Engineer: A leucine on a strand of Paucidesulfovibrio shikimate kinase offers a binder both a greasy side chain and a backbone for hydrogen bonding. That enzyme is our target, and we start from a 68-residue minibinder.

Target: MRRTNIDADQVKKVEVEEPDQTRVYNGGPGEPAVRSAGKSVFFIGPEGSGRREVGRILAARLKLGFVEIADAAALQSALDGDRVVASVDKELLQDEALASTLNAGGVVFYTMAGVQAVAEARGLVVDEECKRRIFAEIDEWEPVFMRMLHFLLPGGLSAEATAASAADKLYMVR

Starting binder: METESLETLRDLLREEVRDRYGDTPTEEEVERVERFMIINADSLDAAKQRRVIRTFAKVIQRAKEAAR

Predicted complex (target, then binder):
Amino acid sequence: MRRTNIDADQVKKVEVEEPDQTRVYNGGPGEPAVRSAGKSVFFIGPEGSGRREVGRILAARLKLGFVEIADAAALQSALDGDRVVASVDKELLQDEALASTLNAGGVVFYTMAGVQAVAEARGLVVDEECKRRIFAEIDEWEPVFMRMLHFLLPGGLSAEATAASAADKLYMVR
Amino acid sequence: METESLETLRDLLREEVRDRYGDTPTEEEVERVERFMIINADSLDAAKQRRVIRTFAKVIQRAKEAAR
Repeated sequence: MRRTNIDADQVKKVEVEEPDQTRVYNGGPGEPAVRSAGKSVFFIGPEGSGRREVGRILAARLKLGFVEIADAAALQSALDGDRVVASVDKELLQDEALASTLNAGGVVFYTMAGVQAVAEARGLVVDEECKRRIFAEIDEWEPVFMRMLHFLLPGGLSAEATAASAADKLYMVR
Repeated sequence: METESLETLRDLLREEVRDRYGDTPTEEEVERVERFMIINADSLDAAKQRRVIRTFAKVIQRAKEAAR
């Protein structure tokens, strides 16, 4: 078996069928199909990814409260209480039991962001050292996100466009 | 539109795990990652596909290390 390395940075996109409106495809690997009706909505990502801003906009669109979750008790309260939109501090997600509970009980969006966008959102001078540190942080945390999220939200859009995308996905899986 | 075989996504993951970690993902792991990539296809350009595959290869490796 042979890999070509002639254009190592040139990666061909693997084309897949457009997801239809089937509800059975929206869960994570090995999870039941996700449904959004009655479930709170959670945004995860590193600081500067836009998770709070997108979350606030979505909350306003859905006429739900917005909360920021920084500890396990607040997370459990959000899952047990009236429907909300929330941001979740990423450090909570290292606990695999909490992450599993959140995946089962809510709809989880990861606001993907590039290194440049994160640096700018943090108000940093964007030099090579800054980029290396942010890349290392994303590289460290993204595996934690990927094992438990339901949907990716692409970077490079306004917070309003990103929230609209999240709303569309919630509608698809209602 | 003509789509690539889902086996191509599987091949990308298998190659990444082999090349970075000298290992082979289980068929269950391959199927889980493939489903994730299909569900999120509208959010993934080619660069993001590769980033996500690299990240899942790391997830798989960390799970093997945790099992000791």

How do they meet?

Analyst: Every structure and outcome here is computed rather than measured, so real binding may differ. I'll mark target residues as such; all others are the binder's. On helix 2, Phe36 lies against target Met146, Leu149 and Leu152, while Asn40 and Ser43 hydrogen-bond to that last leucine's backbone. Helix 3 follows the target helix around Glu142 and also reaches target Lys13 and Val14. Each variant is built on, and compared with, the best design so far, called the reference.

Engineer: For Arg18Phe + Gln49Trp, which way does binding move?

Analyst: Downward: predicted binding deteriorates. Gln49 rests against target Lys13 and Val14 and hydrogen-bonds to the latter's backbone. Tryptophan keeps none of this, and the binder shifts. Position 18 has no lasting contact either way, which points to Gln49Trp without isolating it.

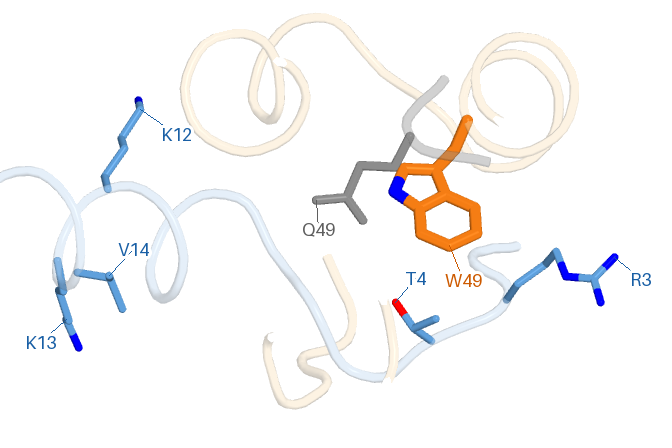
Gln49Trp near target Lys13 and Val14, with the old side chain gray, the new one orange and target residues blue. Only one of the repeated predictions is pictured each time, with dashes for its possible hydrogen bonds; the discussion ignores those that don't recur across predictions.

Engineer: Does Arg32Gln + Ile38Glu give the target a stronger partner?

Analyst: Yes, a stronger predicted partner, which becomes the reference. On helix 2, Arg32 only grazes target Pro29 and Gly30, whereas glutamine's neutral amide hydrogen-bonds to the backbone of target Val24 and Tyr25. Glu38 gives up isoleucine's faint touch on target Val16. The binder shifts, bringing Phe36 against target Tyr25. Either mutation could be responsible.

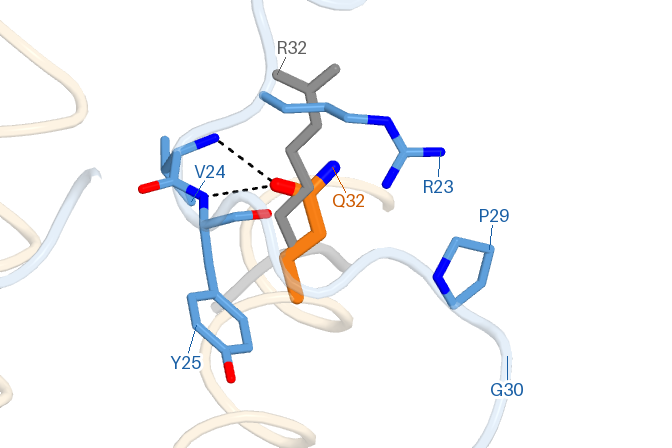
Arg32Gln beside target Arg23, Val24 and Tyr25.

Engineer: Would Phe36His bind better or worse than the reference?

Analyst: Worse, by prediction. Phenylalanine spans target Tyr25, Met146, Leu149 and Leu152; histidine retains only target Leu149. A smaller, more polar ring probably covers this hydrophobic patch poorly.

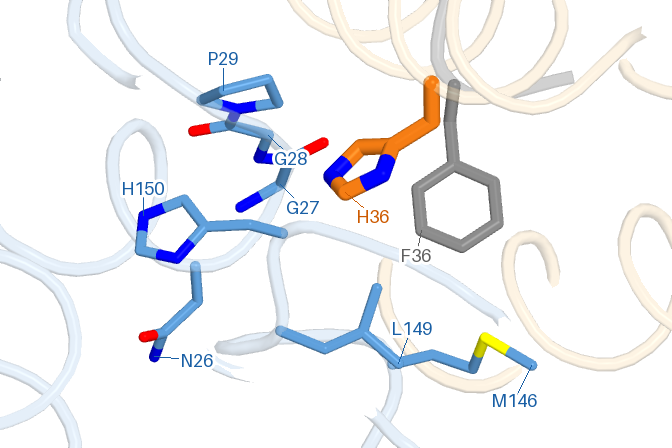
Phe36His with target Met146, Leu149 and His150.

Engineer: In which direction does Asn40Ile take binding?

Analyst: Downward: modelled binding weakens. Asn40 touches target Leu152 and hydrogen-bonds to its backbone. Isoleucine's side chain cannot make that bond and finds no steady partner, and the binder adopts a different pose. The amide likely helps position helix 2 against the strand.

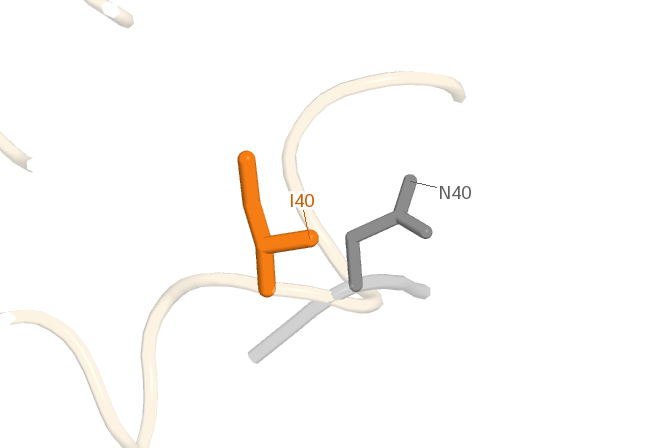
Asn40Ile, with the old binder laid onto the new pose and no target residue close enough to draw.

Engineer: Could you check whether Arg35Lys + Thr55Ala makes a stronger partner?

Analyst: It does in the prediction, and both mutations carry forward. On helix 3, Ala55 loses threonine's hydrogen bond to target Glu142 and contact with target Met146, but still sits against target Glu142 and Pro143. Lys35 only brushes target Pro29, where arginine rests firmly. Meanwhile Lys48 gains a hydrogen bond to the target Met112 backbone, Arg51 reaches target Ile138, and Arg54 meets target Asp139. Alanine may let the helix settle better, though its effect isn't isolated.

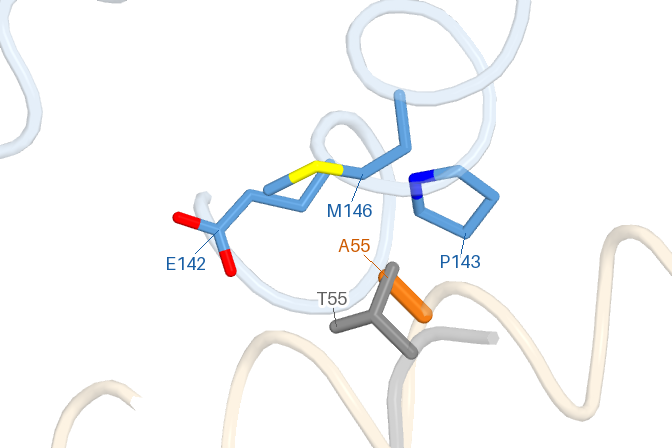
Thr55Ala facing target Glu142, Pro143 and Met146.

Engineer: Is Phe36Met + Arg54Gln better or worse?

Analyst: Far worse than the reference in predicted binding. Met36 holds only target Leu149 from the hydrophobic patch, and neutral Gln54 loses the salt bridge to target Asp139. Lys58 picks up that acid as the binder shifts, apparently without making up for the missing ring and arginine.

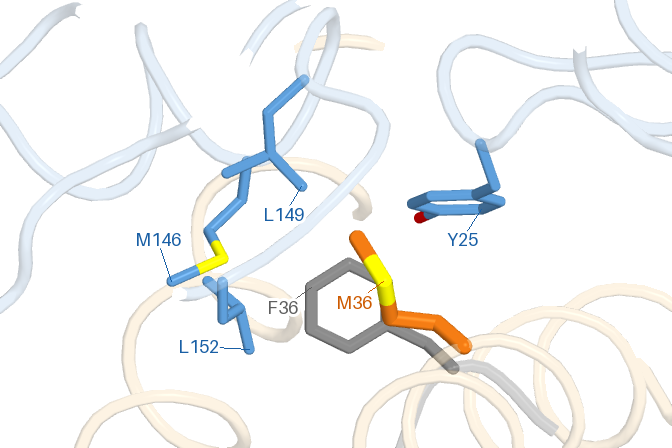
Phe36Met among target Tyr25, Met146, Leu149 and Leu152.

Engineer: Which way does binding go with Gln32His + Leu44Phe?

Analyst: Sharply downward, as computed. His32 leans on target Tyr25 instead of bonding to the target Val24 backbone. Phe44, in the loop between helices 2 and 3, touches target Leu152 just as leucine does, but the binder shifts and Lys48 loses its bond to target Met112. The contacts don't reveal which mutation costs more.

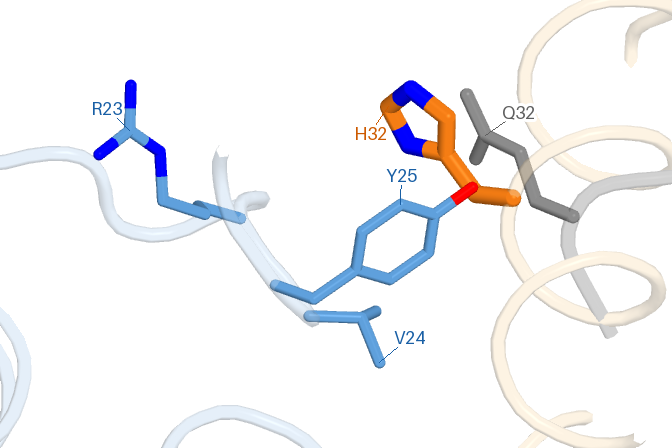
Gln32His next to target Arg23, Val24 and Tyr25.

Engineer: Does Gln32Tyr give the target a stronger partner?

Analyst: No, an equivalent one by prediction, so Gln32 stays. Tyrosine also trades the target Val24 hydrogen bond for contact with target Tyr25. That bond therefore looks replaceable, and its loss alone is unlikely to explain the previous result.

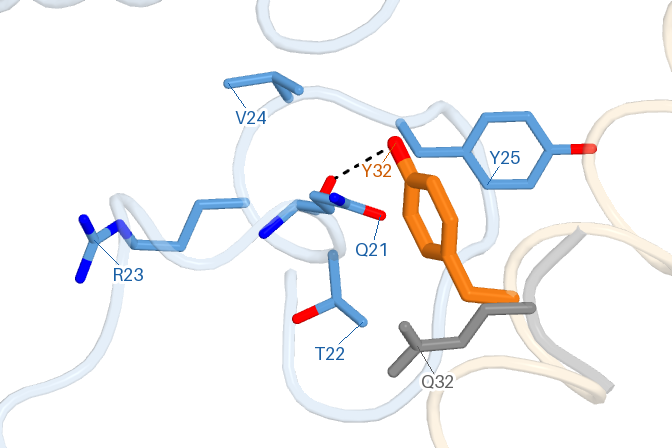
Gln32Tyr along the target stretch from Gln21 to Tyr25.

Engineer: Would Arg51Lys + Arg54His bind better or worse?

Analyst: It is expected to bind worse. Arg51 lies against target Met112 and Ile138, hydrogen-bonds to the target Ala113 backbone and pairs with target Glu142. Lysine keeps only the salt bridge. His54 replaces the salt bridge to target Asp139 with a hydrogen bond. Arginine's reach and broad charged tip seem useful along this part of helix 3.

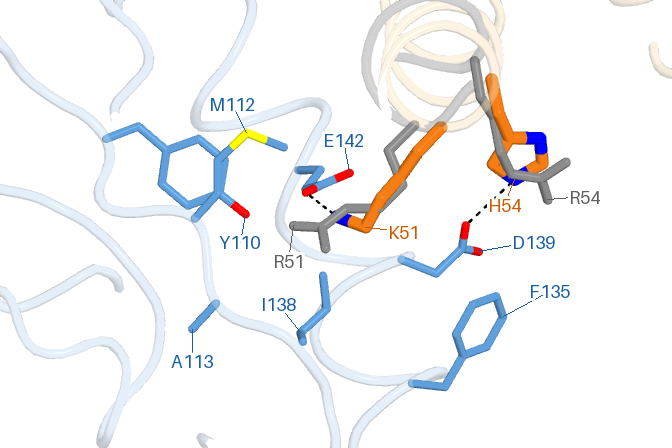
Arg51Lys + Arg54His with target Met112, Ala113, Ile138, Asp139 and Glu142.

Engineer: For Leu44Gln + Val59Met, what is the direction of any change?

Analyst: Downward: predicted binding deteriorates greatly. Gln44 still touches target Leu152, and Met59 keeps valine's partners, target Val24, Pro143 and Arg147, while adding target Tyr25. Yet the binder shifts, and Gln32 and Lys48 lose their bonds to the target backbone. Polarity at 44 or extra length at 59 could be unsettling the fit.

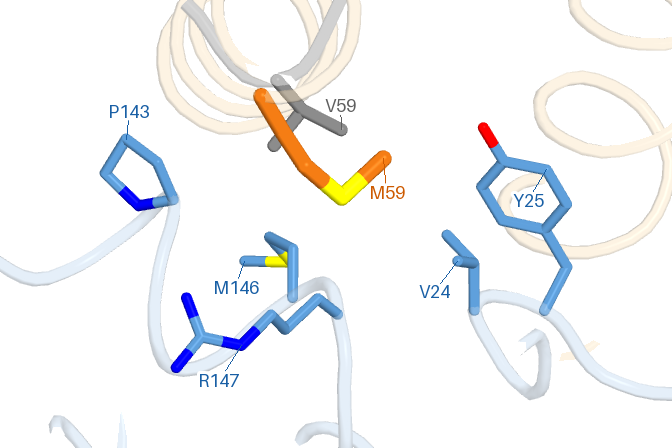
Val59Met near target Val24, Tyr25, Pro143 and Arg147.

Engineer: Is Ser43Leu + Phe56Leu a stronger partner than the reference?

Analyst: No, a much weaker one in the model. Ser43 nestles against target Leu152, Leu153 and Pro154, hydrogen-bonding to the strand's backbone and to target Lys169. Leucine merely skims target Pro154, and Asn40's bond to the strand disappears too. Leu56 retains phenylalanine's contacts with target Val24 and Met146, so losing the small hydroxyl at 43 is the likelier cause, though unproven.

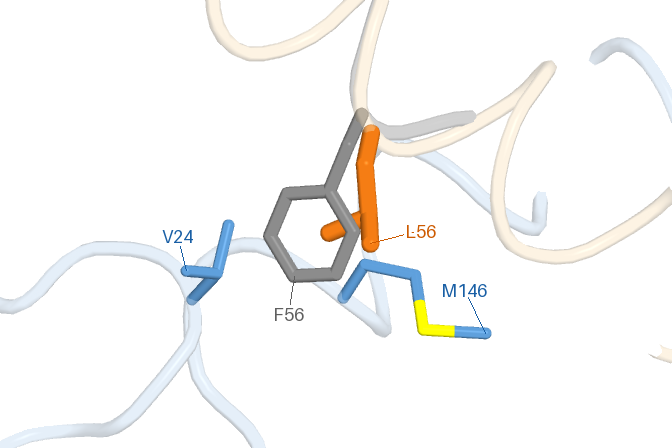
Phe56Leu beside target Val24 and Met146.

Engineer: Does Phe36Trp bind better or worse?

Analyst: Far worse, the prediction says. Tryptophan keeps target Met146, Leu149 and Leu152 and exchanges target Tyr25 for target Asn26. But the binder moves, separating Ser43 from target Leu153 and breaking Lys48's bond to target Met112. The larger ring probably fits only by displacing the rest of the interface.

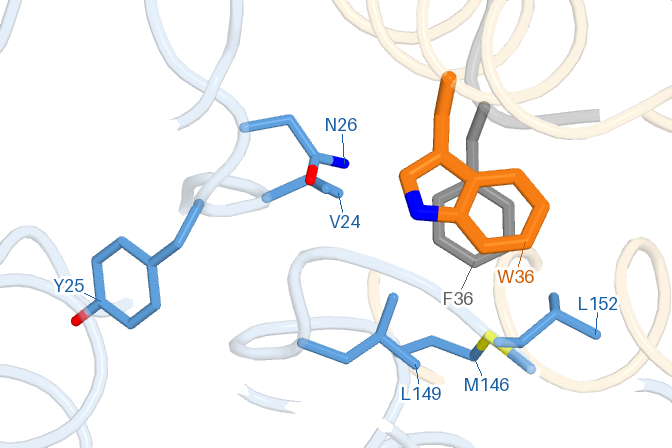
Phe36Trp with target Tyr25, Asn26, Met146, Leu149 and Leu152.

Engineer: Where does Val52Tyr + Ala55Gly send binding?

Analyst: Steeply downward, as modelled. Val52 sits on target Met112, while tyrosine instead reaches target Glu142, Met146 and Leu152, hydrogen-bonding to the glutamate. Phe36 loses target Met146, perhaps crowded out. Gly55 gives up alanine's contacts with target Glu142 and Pro143, and glycine may also loosen helix 3.

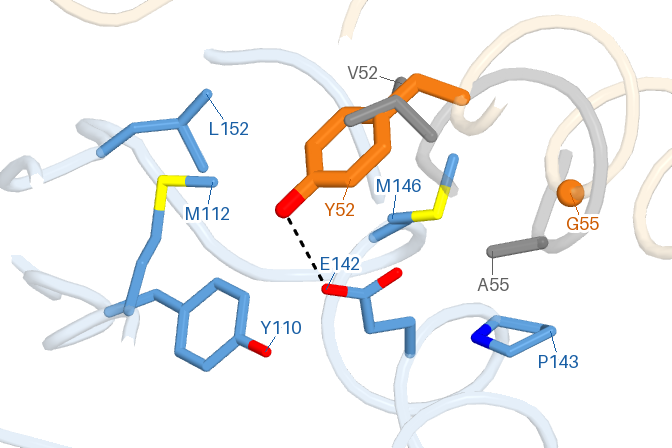
Val52Tyr + Ala55Gly amid target Met112, Glu142, Pro143, Met146 and Leu152.

Engineer: Could Lys48Glu + Ala55Met give the target a stronger partner?

Analyst: No, a far weaker predicted one. Glu48 bonds to the backbone of target Gly155 instead of target Met112, and Met55 trades target Pro143 for target Met146. The binder shifts and Ser43 lets go of target Leu152. Reversed charge, added bulk between the helices, or both may be to blame.

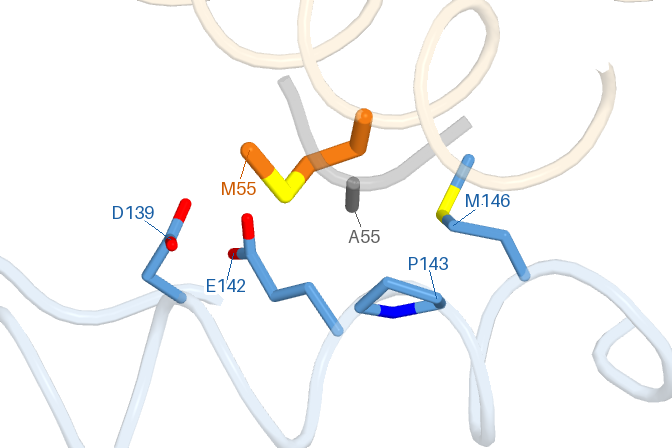
Ala55Met facing target Asp139, Glu142, Pro143 and Met146.

Engineer: Would Glu29Trp + Lys35Met bind better or worse?

Analyst: Neither; predicted binding is about the same, and the reference stands. Position 29 moves from target Val24 to target Gly28 and Pro29. Met35 lies against target Arg23, Val24, Tyr25 and Pro32, where lysine hardly engages the loop. However, Gln32, Phe56 and Ile60 lose their links to target Val24, so gains and losses may cancel.

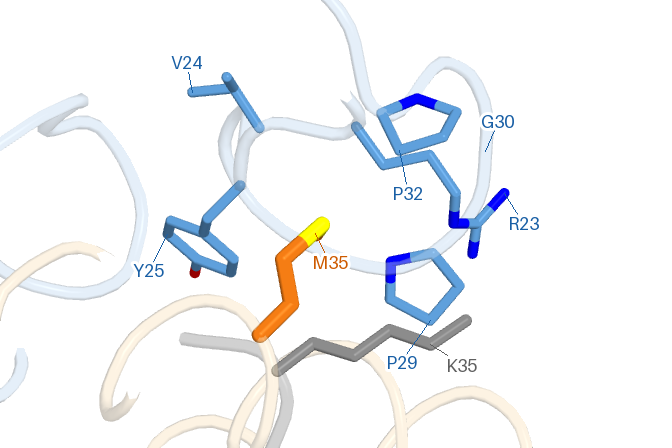
Lys35Met near target Arg23, Val24, Tyr25 and Pro32.

Engineer: For Glu29Asp + Ile39Glu, which way does binding change?

Analyst: Downward, by a large predicted margin. The shorter Asp29 loses target Val24. Glu39 leaves isoleucine's partner, target Phe151, to hydrogen-bond with target Tyr25, and Lys48 and Arg51 lose contacts at target Met112. A carboxylate is plausibly a poor substitute for hydrocarbon beside an aromatic ring, though the two mutations aren't separated.

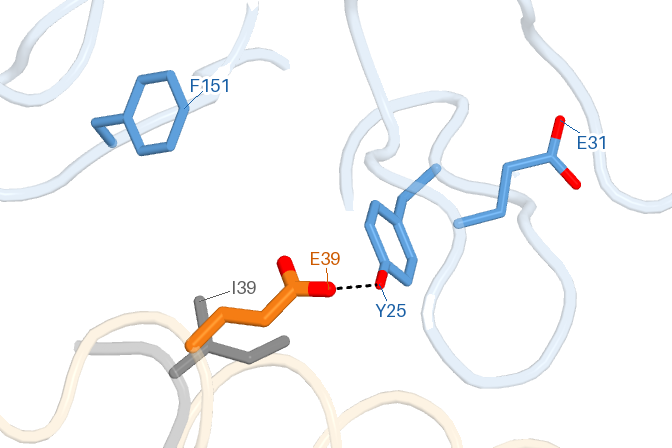
Ile39Glu with target Tyr25, Glu31 and Phe151.

Engineer: Does Glu4Tyr make a stronger partner?

Analyst: Yes, a stronger one by prediction, and it becomes the reference. Position 4 lies in a loop near the binder's N-terminus, and neither side chain has a lasting target contact. Elsewhere, Glu29 and Ile60 come away from target Val24. The contacts don't explain this gain.

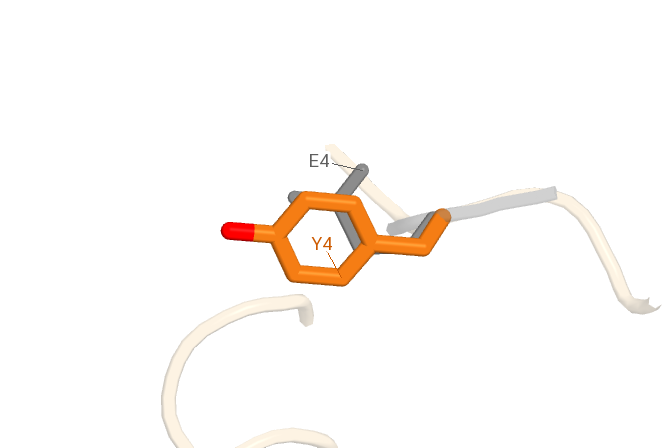
Glu4Tyr, with no target residue near enough to draw.

Engineer: Which design is best overall?

Analyst: The one carrying Glu4Tyr + Arg32Gln + Arg35Lys + Ile38Glu + Thr55Ala. It is predicted to bind far better than the start, and its interface is modelled with confidence.

Final binder: METYSLETLRDLLREEVRDRYGDTPTEEEVEQVEKFMEINADSLDAAKQRRVIRAFAKVIQRAKEAAR

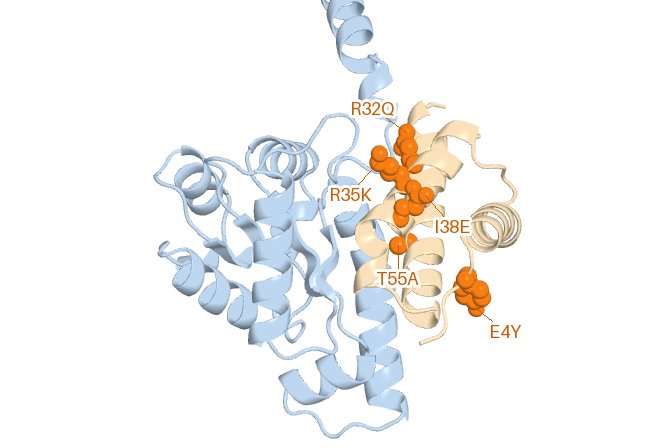
The whole final complex, with the target pale blue, the binder pale orange and side chains that differ from the start as orange spheres.

Engineer: So what does this target want from a binder?

Analyst: The predictions favor a helix held against the strand at target Leu152. Single mutations give the clearest evidence: phenylalanine at 36 suits the hydrophobic patch better than histidine or tryptophan, and asparagine at 40 supplies a bond to the target backbone that isoleucine cannot. Paired mutations suggest keeping a small hydrogen-bonding serine at 43, a hydrophobic isoleucine at 39 for target Phe151, and leucine at 44.

On helix 3, they favor long, positive side chains: Lys48 for the target Met112 backbone, Arg51 for target Glu142 and its surroundings, and Arg54 for target Asp139. Alongside belong the compact, nonpolar Val52, Ala55 and Val59. These preferences also come from pairs, so each is less certain.

The target loop around Val24 seems more tolerant, accepting some alternatives at 29, 32 and 35 without predicted gain. Avoid extra bulk at the center of the interface, glycine at 55, acids at 39 or 48, and mutations that remove hydrogen bonds to the strand. In these predictions, a new local contact rarely pays if it pulls the binder off those anchors.